Substitutions in a minibinder against a Megamimivirinae nucleotidyltransferase

The target was a nucleotidyltransferase from Megamimivirinae.

Target sequence: MSEREEILDFLFKNKSFIFGGYVYKYTIRGEETKDIDVAVPNYIFHKIFFELQNKYDCKLIRFHEKDGIKNVGMICHGQHFDLQDAKSVINLLANSNIELTRLVLVDRKKFAYLTNKGILNTTHSKIKQVKNNILQSKINNKNFKNDKHKIYFKDWEIC

Starting binder sequence: MRLEAMLRVFLSEERDLLERVEYYESGDGDIYDEDYLEYYFGISKEELDEYLEDFIRDFKQFLKKEFGITDEEEIERLFGMTEEERIDYLFR

Co-folded model of the target and the binder:
Amino acid sequence: MSEREEILDFLFKNKSFIFGGYVYKYTIRGEETKDIDVAVPNYIFHKIFFELQNKYDCKLIRFHEKDGIKNVGMICHGQHFDLQDAKSVINLLANSNIELTRLVLVDRKKFAYLTNKGILNTTHSKIKQVKNNILQSKINNKNFKNDKHKIYFKDWEIC
Amino acid sequence: MRLEAMLRVFLSEERDLLERVEYYESGDGDIYDEDYLEYYFGISKEELDEYLEDFIRDFKQFLKKEFGITDEEEIERLFGMTEEERIDYLFR
């Protein structure tokens, strides 16, 4: 099992989920991505942050915090991880009109759909529909970058 | 950068935990839609108590390891400070 896979399994076991480009670009479309965006529960954030540094030898490369909302960039054996507060991520995604952003990973091979009520549902009928839309989509990488940046900046702008 | 980031993670986590304590003490469960918060960020009172115990233990260990602070009166004073006061005190 690769070091990336071990880190992902650790995150999934600790109530975290993966969203953004890793899901729709890499996991579904097979396209390369630089970053893995992770939503981390605020109430155990320190445990995840410290374990990544101490056990998985991740190095802190960026830290930003405003009004209790964190964005933490780490590099772990060449892989970039962007950790964000799950409360902020769920609020943003649940209110998004861009349905593909609501498809997330809750395990390395298990998708969930984030409902507009902020519920992660692994059996939601939209999972299959959204996966097919992503596979058939002609949305270029520039649009996904803009949506990713909007999600990040929207959180900071709303707060 | 690393040590201050570690401290700010603890401070941010404390805000979240205290907000949840206030939620349970107030009885305002209806203000936070149960479907919205309970299924992902909803944690039981028992879980909250466990996370609080873990937080206090881990923060005390962080103070001991990184700042050499083990005196209980000093630790209580730190818990009573504002976030800015704690940062100024610890990095003086």

All structures and binding outcomes below came from computation, and none was measured.

1. The E13D/R15K/F41M change seemed to hurt predicted binding. The binder's Asp13 still hydrogen-bonded to target His46, but Lys15 lost arginine's salt bridge to target Glu65, and Met41 lost phenylalanine's packing against target Pro41, Ala86 and Ile90. Either loss could have mattered, and keeping the positive charge at 15 did not preserve the salt bridge. The starting design stayed.

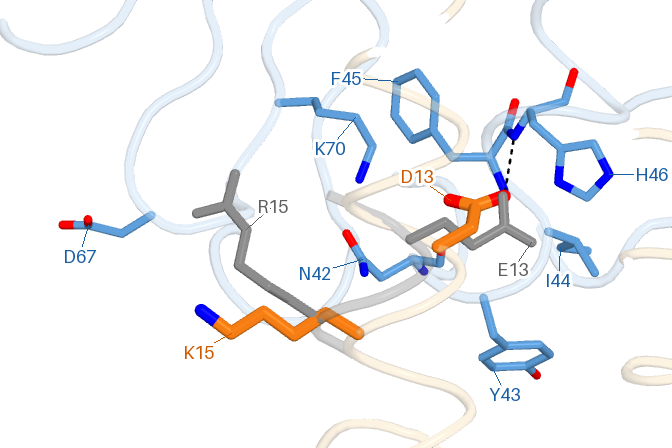
E13D and R15K near target Tyr43, His46 and Lys70, with old side chains in gray, new ones in orange and target residues in blue. Here and below, any dashes link polar atoms that lie close in one sampled model; the text goes by what most predictions agree on, which may be fewer bonds.

2. Predicted affinity for the F10T/E13Q/Y40V mutant went down sharply. No reliable bound structure emerged, so only the old contacts offered clues. Binder Phe10 had rested on target His46 and Phe50, and binder Tyr40 on target Phe17, Ala86, Ile90 and Leu120. Shrinking both rings plausibly stripped two patches of their packing, though Gln13 may have contributed too.

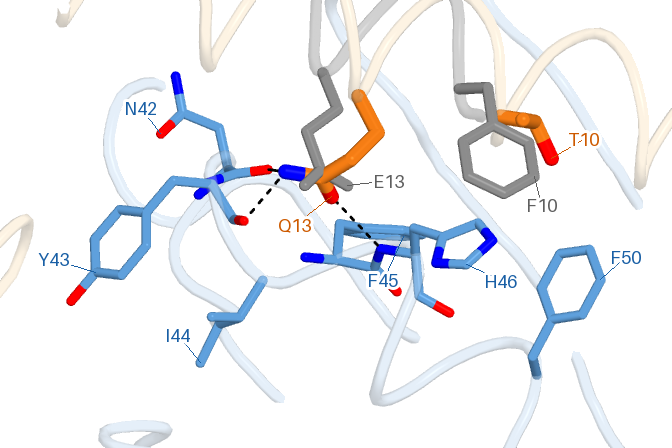
E13Q and F10T beside target Tyr43, His46 and Phe50.

3. Once M6E/F41L/F55W was in the sequence, modelled affinity was higher. Binder Glu6 kept methionine's contact with target Phe50 and added Phe49, a reminder that a charged side chain can pack through its carbon stem. Binder Leu41 only grazed target Ile90, and Trp55, like the phenylalanine before it, only grazed target His46. Binder Phe62 also reached target Phe50. No single substitution could be credited, and all three went into the best design so far.

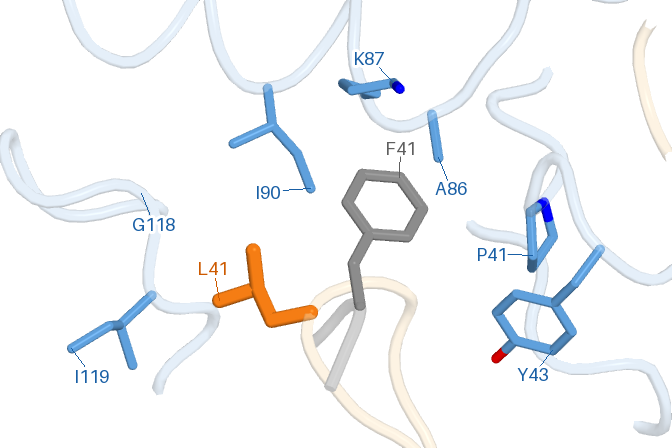
F41L among target Pro41, Ala86, Lys87 and Ile90.

4. Introducing E13T into the binder raised its predicted affinity. Thr13 kept the packing against target Tyr43 and His46 and the hydrogen bond to the His46 backbone, while giving up glutamate's other hydrogen bonds. Binder Asp16 gained contact with target Tyr43. A short, neutral side chain may have satisfied this stretch of backbone without the cost of burying a charge. E13T was carried forward.

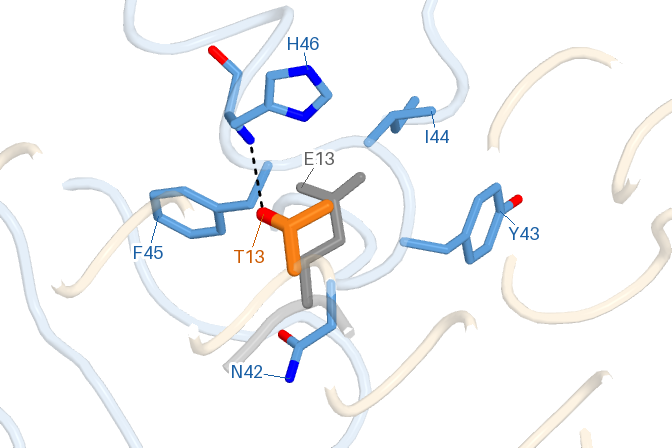
E13T against the target stretch from Asn42 to His46.

5. Under Y39E, computed affinity hardly moved. Tyr39, in the binder's loop, had only brushed target Lys15, and glutamate made no lasting contact. An opposite charge near that lysine apparently was not enough to create a salt bridge, and the substitution was not kept.

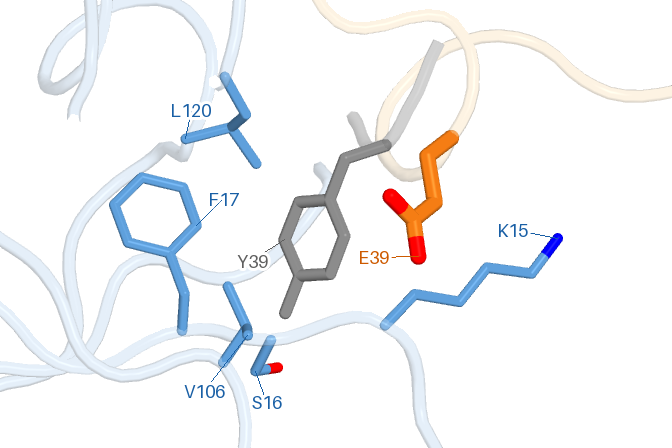
Y39E near target Lys15, Phe17 and Leu120.

6. The R2F/A5F/L17M change appeared to hurt predicted binding badly. On the binder's first helix, Phe2 added target Phe63 to the existing Leu60 contact, Phe5 spread across target Phe49, Phe63, Glu65 and Val72, and Met17 stayed on target Tyr43. However, the binder shifted, and its Tyr51 came off target Tyr43. The added bulk may have bought local packing at the expense of overall fit.

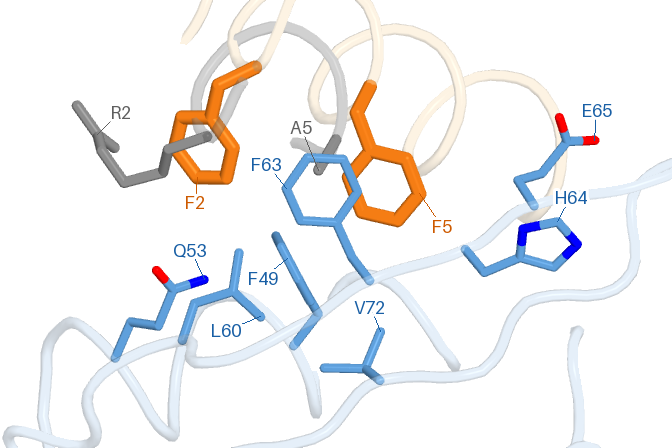
A5F and R2F by target Phe49, Leu60, Phe63 and Val72.

7. With Y36R/Y39A/E66K in the sequence, affinity was predicted to be higher, and this mutant became the best design so far. The direct contacts explained little: binder Arg36 and Lys66 just reached target Lys117 and Gln53, respectively, and Ala39 had no stable partner. Elsewhere, binder Glu6 moved from target Phe50 to Leu60, binder Phe10 gained target Phe49, and binder Ser12 hydrogen-bonded to target Glu65. The first helix may have settled better, but the cause was not isolated.

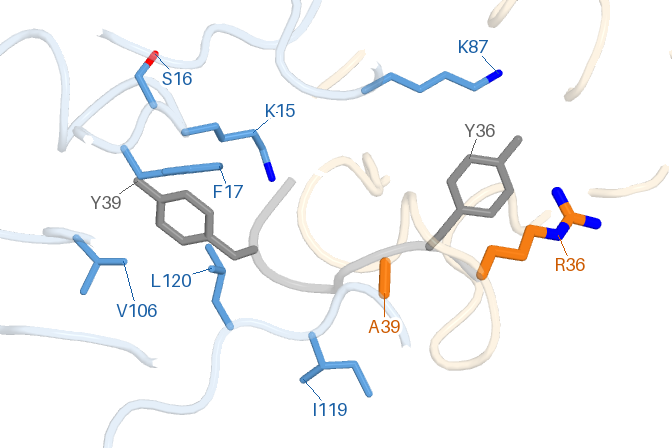
Y36R and Y39A with target Lys15, Phe17, Lys87 and Leu120.

8. Predicted affinity for the R8G mutant fell steeply. Binder Arg8 had lain against target Phe63, which glycine could scarcely reach. Arginine's long stem and flat, charged tip suit an aromatic face, and glycine also tends to destabilize helices, so both effects probably counted.

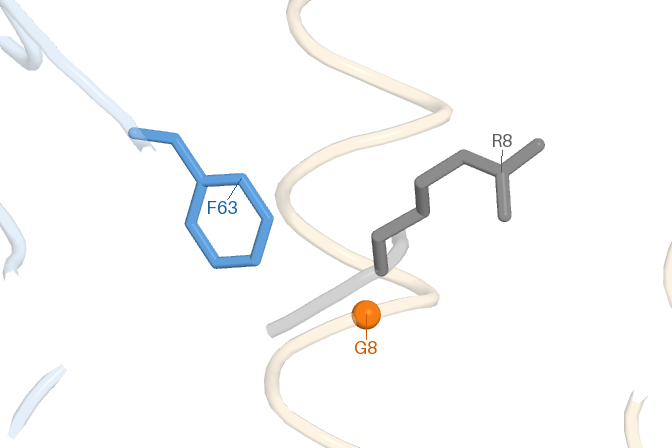
R8G beside target Phe63.

9. Once S12T/W55D/Q61W was in place, expected affinity was much lower. Binder Thr12 kept the hydrogen bond to target Lys70 but lost the one to Glu65. On the binder's second helix, Trp55 had by now settled against target His46 and Gln61 against target Phe50, and their replacements made only glancing contact. The binder also shifted, so the damage may have come from either helix or both.

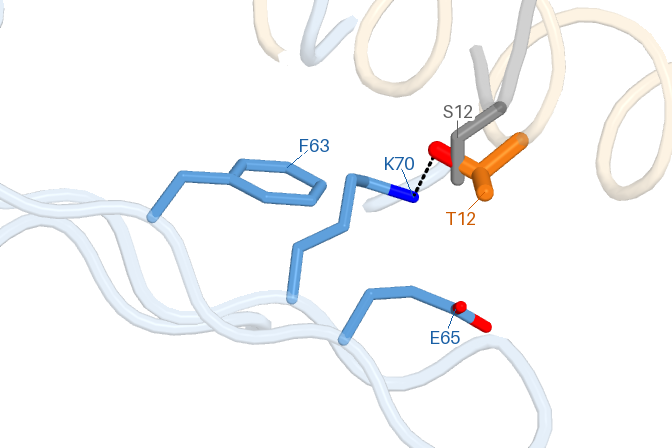
S12T near target Phe63, Glu65 and Lys70.

10. Introducing R2Y/L41F/I43V lowered the binder's modelled affinity. Tyr2 packed against target Leu60 but lacked arginine's hydrogen bond to its backbone. In the best design so far, binder Leu41 sat among target Pro41, Ala86, Lys87 and Ile90, with its backbone bonded to target Tyr43. Phenylalanine traded that bond and the Lys87 and Ile90 contacts for target Lys15 and Phe17. Binder Val43 stayed on target Tyr43, making positions 2 and 41 the likelier suspects.

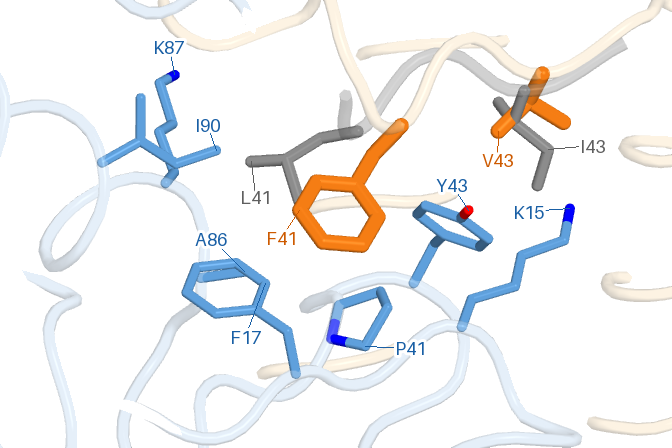
L41F and I43V among target Phe17, Pro41, Tyr43 and Ile90.

11. Under D16E/Y51F/K66D, predicted affinity moved far downward. Binder Asp16 had hydrogen-bonded to target Asn42 and formed a salt bridge with target Lys70, and the longer glutamate did neither. Binder Phe51 kept target Tyr43 and Ile44 but lost Lys47, while binder Asp66 found no partner. Side-chain length at 16 plausibly mattered, although it was never tested alone.

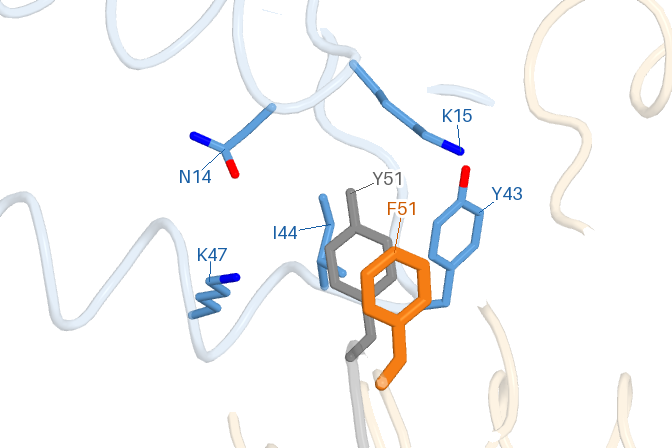
Y51F near target Lys15, Tyr43, Ile44 and Lys47.

12. The A5Q change seemed to do almost nothing to predicted binding. Binder Ala5 had skimmed target Leu60 and Phe63, and glutamine packed more fully on Phe63. That gain perhaps only offset the cost of ordering a flexible side chain. Alanine stayed.

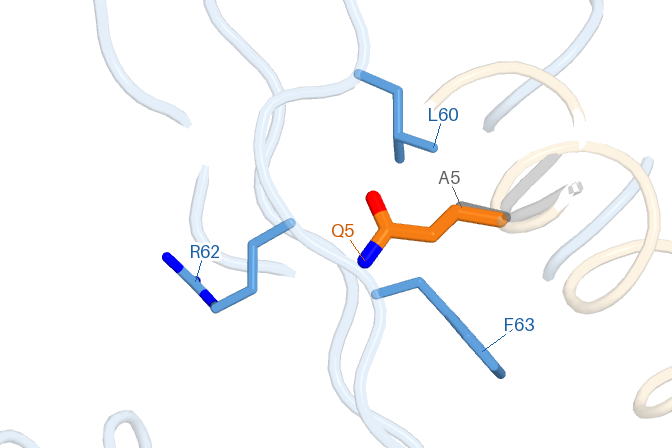
A5Q beside target Leu60, Arg62 and Phe63.

13. Predicted affinity for the Y40I mutant went down. Tyr40 in the binder's loop had covered target Lys15, Phe17 and Leu120, whereas isoleucine touched Phe17 and Ile90. Hydrophobicity alone apparently could not replace the reach and flat face of the ring.

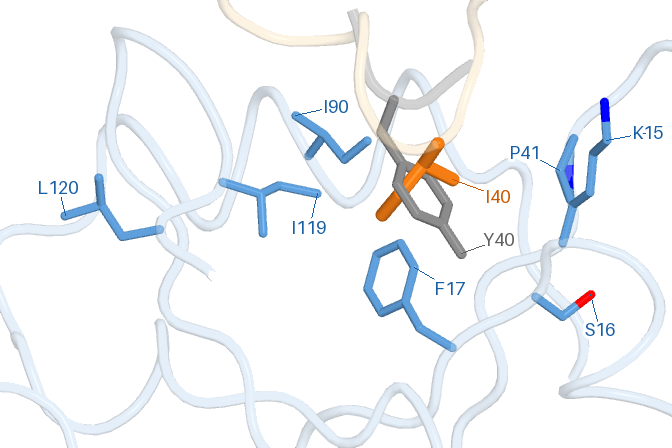
Y40I among target Lys15, Phe17, Ile90 and Leu120.

14. With V9Y/S12Y/R20E in the sequence, computed affinity was far lower. The binder could not be placed with confidence, leaving the new contacts unknown. Its Val9 had nestled among target Phe45, His46, Phe49 and Phe63, and its Ser12 had bonded to target Glu65 and Lys70. Tyrosines probably overfilled these spots, and R20E may also have cost the packing against target Tyr43.

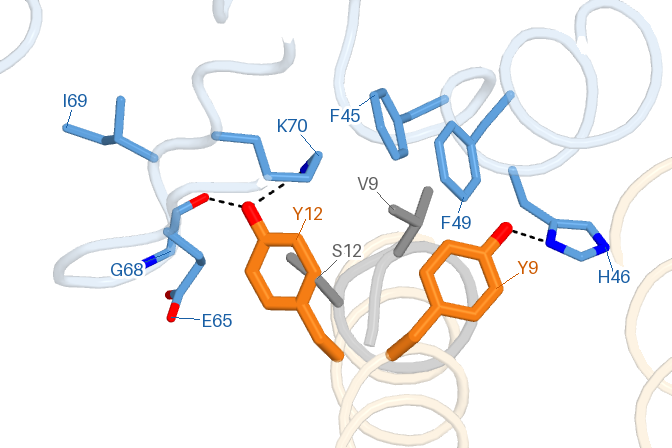
V9Y and S12Y with target Phe45, His46, Phe49, Glu65 and Lys70.

15. Introducing R15Y/L37H/E47S greatly lowered predicted affinity. The salt bridges from binder Arg15 to target Glu65 and from binder Glu47 to target Lys15 vanished, as did the one from binder Asp16 to target Lys70. Binder His37 kept leucine's contact with target Ile90 but not Lys117. The lost charge pairs were a likely cause, though their separate shares were unknown.

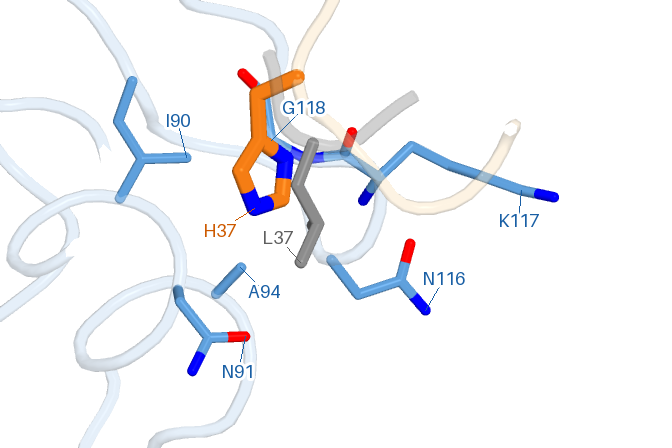
L37H near target Ile90, Asn91 and Lys117.

The best design overall was mutant 7, which carried M6E/E13T/Y36R/Y39A/F41L/F55W/E66K. It was predicted to bind far better than the start, with a confidently modelled interface.

Final sequence: MRLEAELRVFLSTERDLLERVEYYESGDGDIYDEDRLEAYLGISKEELDEYLEDWIRDFKQFLKKKFGITDEEEIERLFGMTEEERIDYLFR

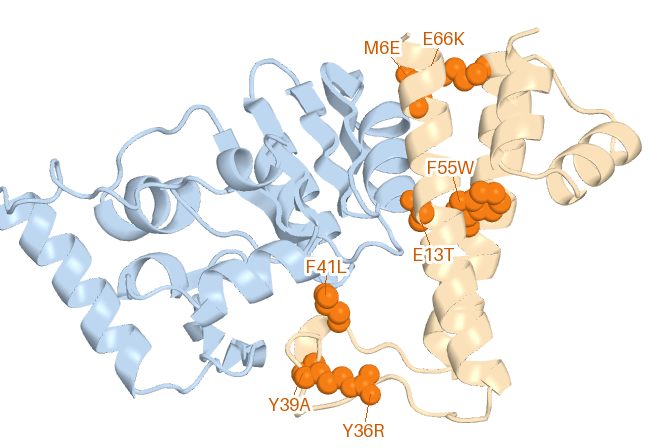
The final complex, with the target in pale blue, the binder in pale orange and the side chains that differ from the start as orange spheres.

For this target, the predictions favored a first helix fitted closely to the aromatic surface of target Phe45, His46, Phe49, Phe50 and Phe63. On the binder, that meant a long Arg8, a compact Val9, an aromatic Phe10 and small hydroxyl side chains at 12 and 13. In the binder's loop, they favored a ring at 40 against target Phe17 and Leu120, and leucines at 37 and 41 by target Ile90. Binder Arg15, Asp16 and Glu47 supplied charges to match target Glu65, Lys70 and Lys15, while binder Tyr51 and Trp55 laid rings against target Tyr43 and His46. Single substitutions supported the preferences at 8, 13 and 40, and the rest were inferred from combined changes. Binder positions 5 and 39 each tolerated a polar replacement. The predictions argued against glycine at 8, shrinking the contacting aromatics, adding bulky rings along the first helix, and disturbing salt bridges, even with swaps that kept the charge.